Biochemist: A leucine on a target loop stands out at this site, with a threonine and two tyrosines of the starting nanobody gathered around it. The target is a putative ABC transporter ATP-binding protein from Staphylococcus.

The target sequence is: MNVAVNAKNVSLKLNNKYIVSNISFEIPKGSITLIKGDNGIGKSVTLKLIAQLIRPTKGKIQTNGRIAYAPDKFPNNLKIKVHTFLETIQNLNNNYDHNWKYYSKSFNLSSFEKDKLNQISKGTLQKINIIQALLSNGEILIFDEPFNGLDKKTESNFISLLKKLSKTKTIILTSHESNIVQSFATHELNLHNGKFKTINTNPKFKAITFLTSKNASISFPQVLAQKIHNQININNNSIKIYIDRNDTNIILNNLIKHNYKILEVKDE

The starting nanobody is: QVQLVESGGGLVRTGGSLRLSCAASGSISFISLVKWYRQAPGLQREWIATIFFPIYEYYASSVEGRFTGSRENEETVYLYLNNLEPEDTAVYYCEVRSGFGRPPYWGQGTQVTVSS

Predicted complex (target, then binder):
């Protein structure tokens, strides 16, 4: 099944007013979809419908897969320590890609791990909001305004993470800074006119395949190692790595300096 | 195996209040996803609330402002039903998801009857 979300003539009425009226769309698996529209047009409501957190007044919406959801407002009054909260979310799953400490480090939260959630800034709470959704091990990741309150370094790291996750997961999000998201999103749902379209077919990564010795591990300097999004052994003698397209030359130079034989460089 | 029991239903007059309970046979994480549904005689099951303690809560427009979920211990979640009307008459069900990627647990329901 290639469809993650199927919506047919979906409407939602709140306080005798239709917030969303007669929208239909299909979101493909493995896509990054931006829900676009002015404030108040129903972006958050549309995400809640997709996440199956509320039911439509009319129509049908089906979401195929486990759902992870990060709301636009995360509570600021919780008297729970950051590490306790994240550990508890993690322990709701037996199977996850990375533990909570990995994300804490990636989002620069290590110094806040012993603080209570009501003692940290809005920007730090937003990081925790994103991480709780990542830890819930969804096949479909839904983020409502996830960039609000993030510093630029964290924003860049999160965008890189979203690109990596989209290889195996479906991502749906809103942002009032839609131009940034449009540079990497694959699809767009425009709530003003109800139109769903493909907006970016460019490959998200550069894939480099190179030869190594049998059973050899490769070593990169730490600065370069953090640029590798994924690594796959192909046969016993070769490795495929995935990087941002902008890092291609620096990584290739390192591989060539260490006498690895490059087999293939392609967009993926 | 977690078993869920809804309770707290009963007969109440219009304008009255009830507290429904959803009790598990084992411990429920203080972070838990709970959904409430109701089914009136001859009608389809209606979703009324989704609560992911303690992160968010969302209600159907028919009950918003009158119904409130809460969590007071690790075995029981509550739904407070206030300002009840005859159209609130239904069997009320809770659904608790104890882990992501696991099937939810359901109870057998508790009857709420609102007399005029």
């Amino acid at each position: 099944m290639n469809v993650a979300v199927n919506a047919k003539n979906v409407s939602l009425k709140l306080n005798n007013k239709y917030i969303v009226s007669n929208i239909s769309f299909e979101i493909p698996k493995g896509s990054i979809t931006l829900i676009k529209g002015d404030n108040g047009i129903g972006k958050s409501v549309t995400l809640k419908l997709i996440a199956q957190l509320i039911r439509p007044t009319k129509g049908k919406i089906q979401t195929n897969g486990r759902i992870a959801y990060a709301p636009d407002k995360f509570p600021n009054n919780l008297k729970i320590k950051v590490h306790t909260f994240l550990e508890t979310i993690q322990n709701l799953n037996n199977n996850y890609d990375h533990n909570w400490k990995y994300y804490s480090k990636s989002f620069n939260l290590s110094s806040f791990e012993k603080d209570k959630l009501n003692q940290i800034s809005k920007g730090t709470l937003q990081k925790i909001n994103i991480i709780q959704a990542l830890l819930s091990n969804g096949e479909i990741l839904i983020f409502d305004e996830p960039f609000n309150g993030l510093d630029k370094k964290t924003e860049s790291n999160f965008i890189s993470l979203l690109k990596k996750l989209s290889k195996t997961k479906t991502i749906i999000l809103t942002s009032h800074e839609s131009n940034i998201v449009q540079s990497f999103a694959t699809h767009e749902l425009n709530l003003h006119n109800g139109k769903f379209k493909t907006i970016n077919t460019n490959p998200k990564f550069k894939a480099i395949t190179f030869l190594t010795s049998k059973n050899a591990s490769i070593s990169f300097p730490q600065v370069l190692a953090q640029k590798i999004h994924n690594q796959i052994n192909i046969n016993n003698n070769s490795i495929k790595i995935y990087i941002d397209r902008n890092d291609t030359n620096i990584i290739l130079n390192n591989l060539i300096k260490h006498n690895y034989k490059i087999l293939e460089v392609k967009d993926e | 195996q977690v078993q869920l029991v809804e309770s707290g239903g009963g007969l109440v007059r219009t304008g009255g209040s009830l507290r429904l309970s959803c009790a598990a046979s084992g411990s429920i994480s203080f972070i838990s996803l709970v959904k409430w549904y109701r089914q009136a005689p001859g009608l389809q099951r209606e979703w009324i609330a989704t609560i992911f303690f303690p992160i968010y809560e969302y209600y159907a427009s028919s009950v918003e402002g009158r119904f409130t979920g809460s969590r007071e211990n690790e075995e029981t979640v509550y739904l407070y039903l206030n300002n009840l009307e005859p159209e609130d008459t239904a069997v009320y069900y809770c659904e608790v998801r104890s882990g992501f990627g696991r099937p939810p647990y359901w109870g057998q329901g508790t009857q709420v009857t609102v007399s005029s």

Structural biologist: That is target L53, numbering each chain sequentially rather than by an antibody scheme. Every structure and binding effect here is computed, not measured. The binder's CDR2 surrounds L53 and reaches target P71, F74 and F85, while CDR1 lies against target T88 and CDR3 against target L92.

Biochemist: Would the first candidate, with binder mutations T50P and G101D, be worth keeping?

Structural biologist: No, predicted binding falls sharply. Binder T50 rests against target L53 and hydrogen-bonds to its backbone, while G101 only grazes target R66. The candidate has no reliable pose. Proline lacks threonine's hydroxyl, which may matter, but the two mutations cannot be separated.

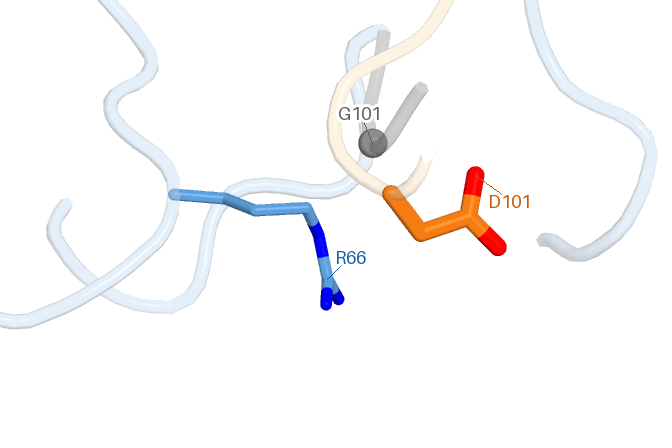
Binder G101D near target R66, overlaid on the earlier pose, with the old side chain gray, the new one orange and target residues blue. These views use one predicted model apiece and draw its polar contacts as dashes; a bond that most other predictions lack is treated as absent in the text.

Biochemist: Which way does affinity move with T50N and Y58N?

Structural biologist: Steeply downward, in the prediction. Besides altering T50, this removes the binder ring that lies against target K48, L53, I54 and Y69. No convincing complex emerges. Asparagine plausibly covers that largely nonpolar surface poorly, though either mutation could be responsible.

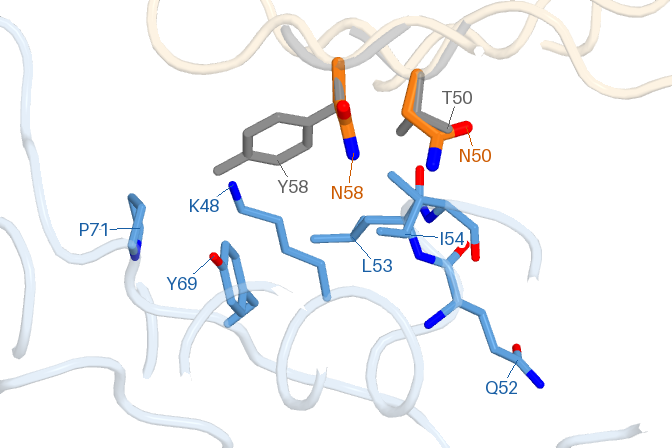
Binder T50N and Y58N on the earlier pose, with target K48, L53, I54 and Y69.

Biochemist: Is binding lost with I55M?

Structural biologist: Yes, modelled binding drops heavily. Binder I55, in CDR2, nestles among target P71, F74, F85 and Q132, and with methionine the nanobody's placement becomes uncertain. Both residues are hydrophobic, so I infer that this pocket also prefers isoleucine's compact, branched shape.

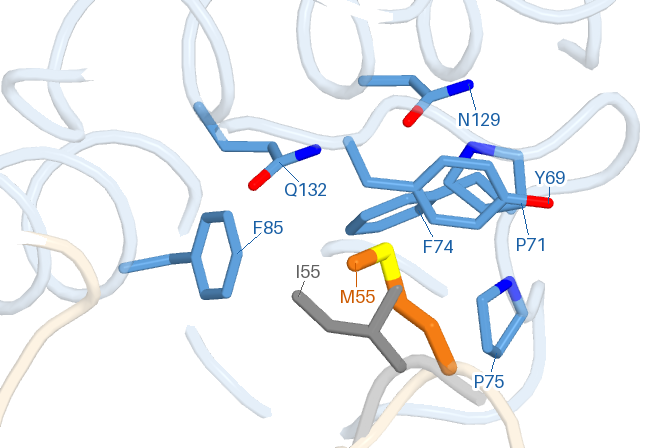
Binder I55M among target P71, F74, F85 and Q132.

Biochemist: Would R102G, in CDR3, be worth adopting?

Structural biologist: Yes, predicted binding improves, making this the running best. The arginine only brushes target N94, and glycine has no lasting contact. Elsewhere, binder S29 gains target L92, F100 trades packing against target L92 and N93 for L53 and I67, and Y58 stops packing against target Y69. Glycine may let the loop settle differently.

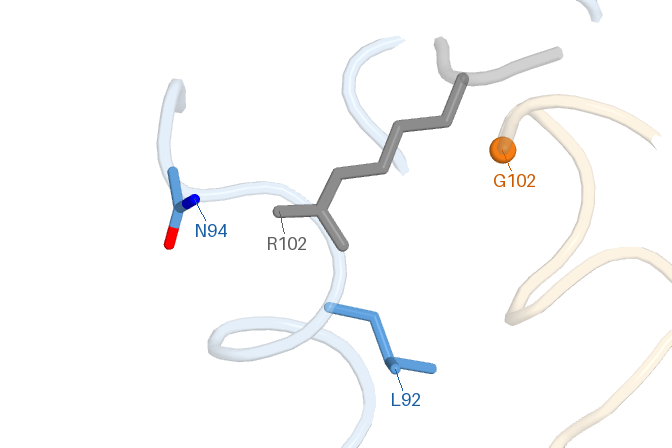
Binder R102G near target L92 and N94.

Biochemist: With R102G carried forward, where does S29L take the affinity?

Structural biologist: Far lower, by computation. Binder S29, in CDR1, sits against target L92, and the leucine version yields no dependable pose. Pairing two leucines sounds attractive, but there may be too little room.

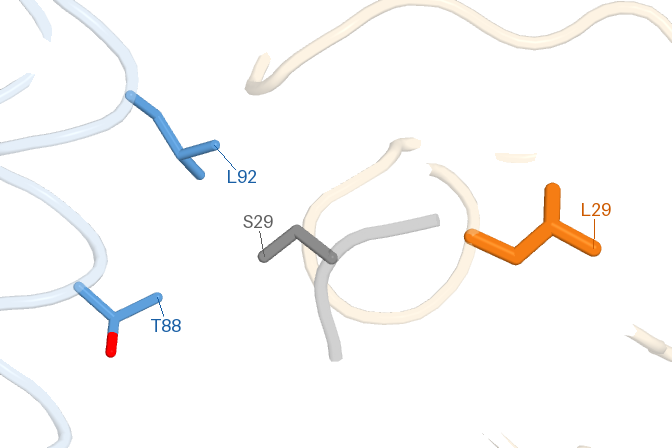
Binder S29L on the earlier pose, beside target T88 and L92.

Biochemist: Does P54F cost any binding?

Structural biologist: Yes, a large loss is predicted. Binder P54 meets target L78 and F85, whereas the phenylalanine candidate cannot be placed with confidence. Proline's small ring may fit that surface while also holding the CDR2 turn in shape.

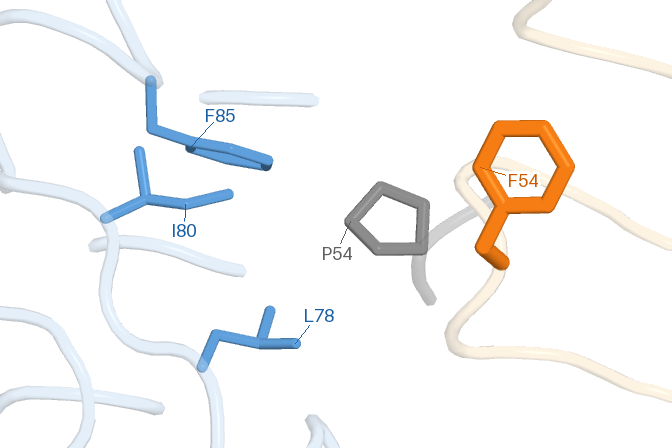
Binder P54F on the earlier pose, with target L78, I80 and F85.

Biochemist: Is F100I a mutation to keep?

Structural biologist: Not especially; expected binding barely changes, so F100 stays. Its ring lies against target L53, I67 and Y69, while isoleucine only skims I67. The contacts do not explain why giving up that packing costs so little.

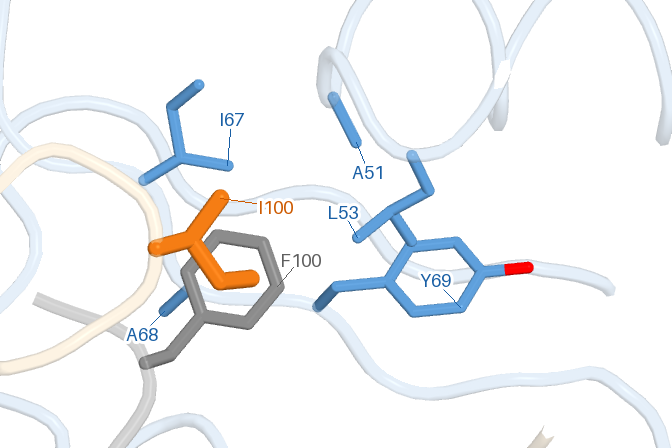
Binder F100I beside target L53, I67 and Y69.

Biochemist: In which direction do P54A and F100Y together move affinity?

Structural biologist: Downward, by a wide predicted margin. Binder Y100 retains the phenylalanine's partners, adds target A51 and A68, and hydrogen-bonds to the A51 backbone. But A54 loses the proline's hold on target L78 and F85, and the pose shifts. Binder F52 gains target L53, Y69 and P71, while S29 loses target L92 and I31 loses target F85 and T88. Neither mutation is isolated, but new contacts clearly need not mean a better design.

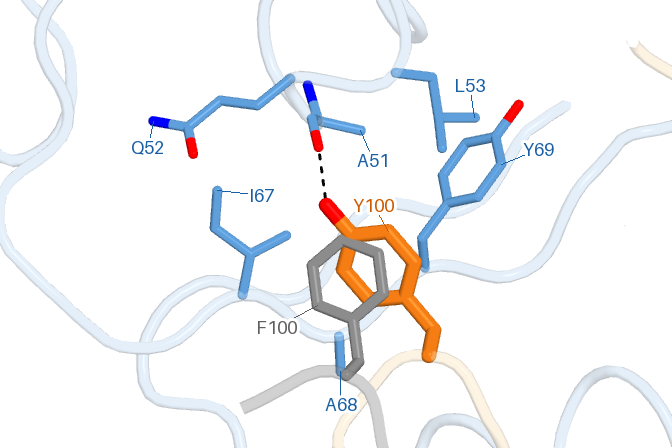
Binder F100Y with target A51, L53, I67, A68 and Y69.

Biochemist: Is binding lost with Y58D alone?

Structural biologist: Yes, computed binding falls drastically. In the running best, binder Y58 covers target K48, L53 and I54; with aspartate, no trustworthy pose remains. An acid might seem a partner for the lysine, but broad aromatic packing appears more valuable here, consistent with the earlier candidate containing Y58N.

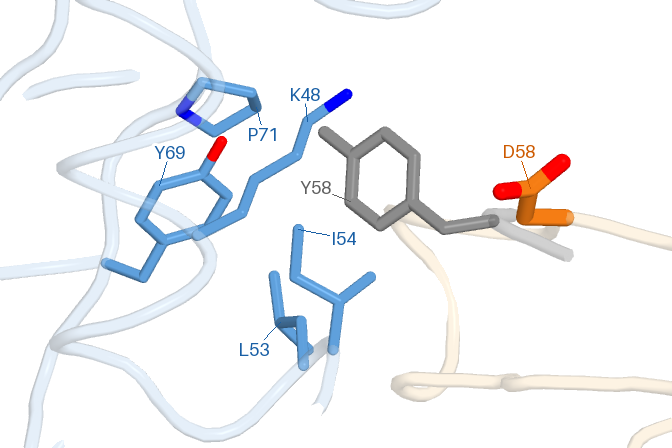
Binder Y58D beside target K48, L53 and I54.

Biochemist: If F52Y were adopted, would it earn its place?

Structural biologist: Yes, modelled binding improves, and it joins R102G in the running best. Either ring at this CDR2 position makes only glancing contact with target Q132, so the contacts leave the gain unexplained.

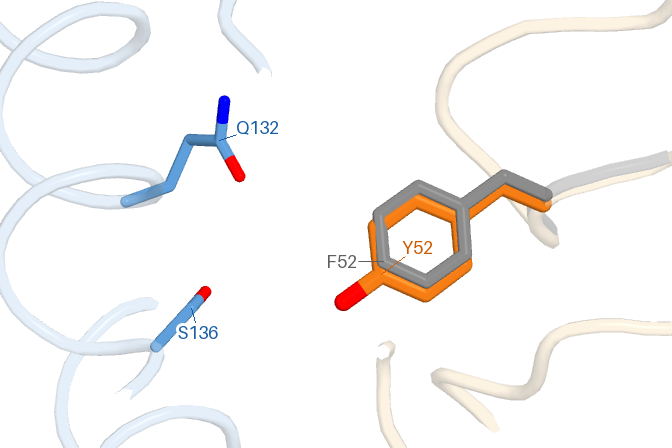
Binder F52Y near target Q132 and S136.

Biochemist: Which way does affinity go with F30M and S32G, both in CDR1?

Structural biologist: Upward, in the prediction, and both are carried forward. Binder F30 lies against target I80 and T88, whereas M30 lies against T88 and L92. S32 has no consistent partner, and G32 just reaches target L92. Binder P54 picks up packing with target F85, and I55 with target P71 and Q132, contacts also seen in earlier designs. Meanwhile S29 loses target L92, and I31 loses target F85 and T88. A more pliable CDR1 may help CDR2 seat itself, but the credit belongs to the pair.

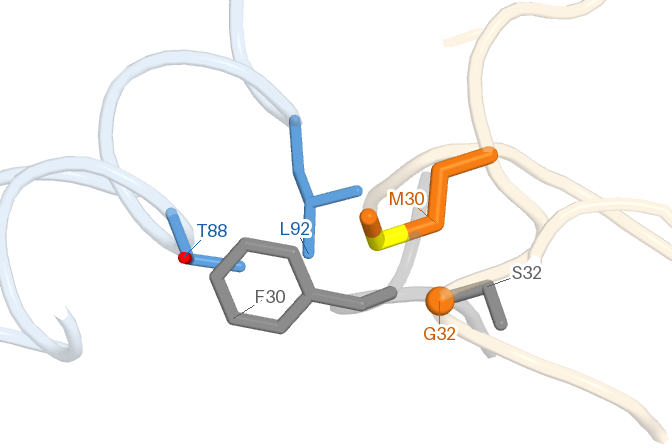
Binder F30M and S32G near target T88 and L92, with the old binder overlaid on the new pose.

Biochemist: Does binding suffer with G101S?

Structural biologist: No, it is predicted to hold about level, and the running best keeps glycine. Binder G101 lightly touches target R66 and N93, while serine hydrogen-bonds to N93 and the backbone of N94. Those bonds may merely replace ones to water.

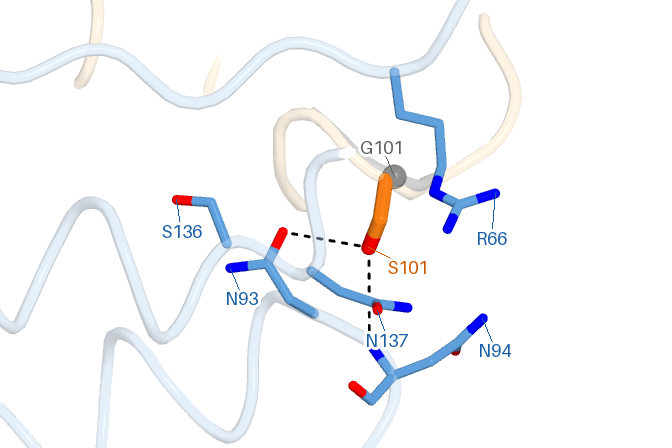
Binder G101S with target R66, N93 and N94.

Biochemist: Would I55D be worth keeping?

Structural biologist: No, expected binding declines severely. Binder I55 occupies the pocket of target P71, F74, F85 and Q132, and aspartate gives no credible pose. Burying a charge there is probably costly, and, like methionine, aspartate lacks isoleucine's shape.

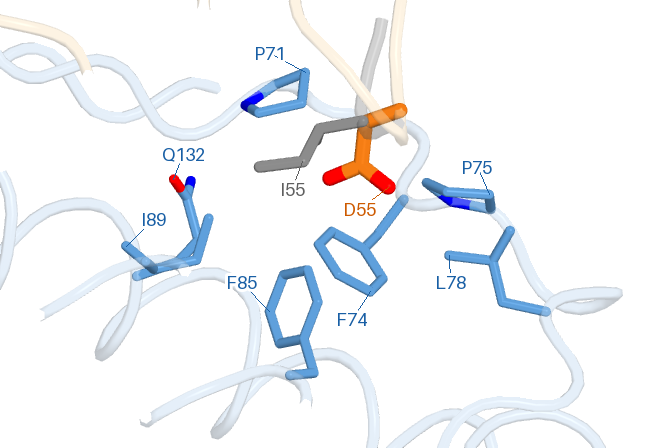
Binder I55D on the earlier pose, among target P71, F74, F85 and Q132.

Biochemist: Where does affinity move with Y52R?

Structural biologist: Downward, according to the prediction, so tyrosine stays. Binder Y52 loosely borders target I89, L92, N93, Q132 and S136. Arginine forms a hydrogen bond to S136, but the backbone of binder F100 loses its bond to target N93. A neutral ring with a polar tip may suit this mixed surface better than either phenylalanine or a charged chain.

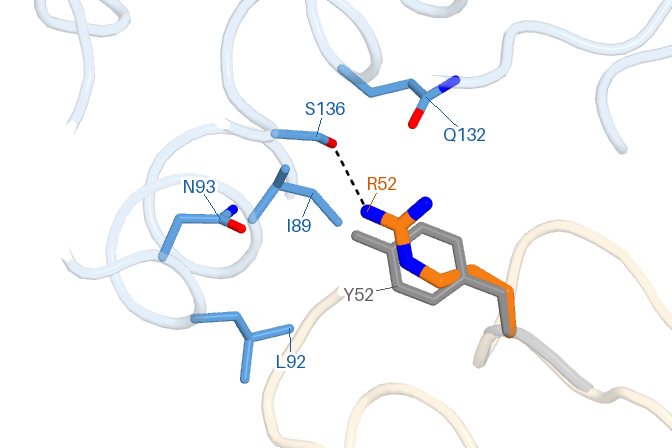
Binder Y52R with target I89, L92, N93, Q132 and S136.

Biochemist: Which design comes out best overall?

Structural biologist: The one carrying F30M, S32G, F52Y and R102G. Its predicted binding is far better than the starting nanobody's, and its interface is modelled with confidence.

Its sequence is: QVQLVESGGGLVRTGGSLRLSCAASGSISMIGLVKWYRQAPGLQREWIATIYFPIYEYYASSVEGRFTGSRENEETVYLYLNNLEPEDTAVYYCEVRSGFGGPPYWGQGTQVTVSS

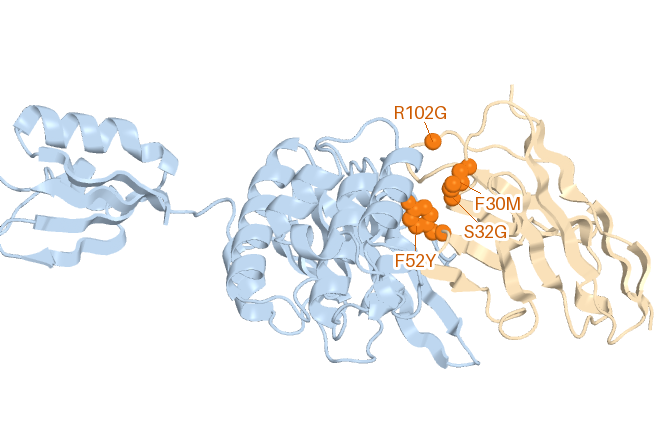
The final complex, with the target pale blue, the binder pale orange and side chains that differ from the start as orange spheres.

Biochemist: So what does this target want from a binder?

Structural biologist: The predictions favor a closely fitted, largely hydrophobic CDR2. That means proline at 54 against target L78 and F85, branched isoleucine at 55 in the pocket by target F74, and an aromatic ring at 58 over target K48, L53 and I54. Binder T50 and Y56 complete the enclosure of L53, though neither is tested alone.

Around that core, binder W47 lies against target I54 and R55, and binder K35, Y37 and S98 hydrogen-bond to target Q52, R55 and L92, respectively; these too are untested. At the edges, the predictions favor tyrosine at 52, glycine at 102, and methionine at 30 together with glycine at 32. They tolerate isoleucine at 100 and serine at 101.

They disfavor added bulk at 29 or 54, aspartate at 55 or 58, arginine at 52, and even the seemingly mild methionine at 55. Extra hydrogen bonds alone are no assurance of better predicted binding, so preserve the fit of the core first.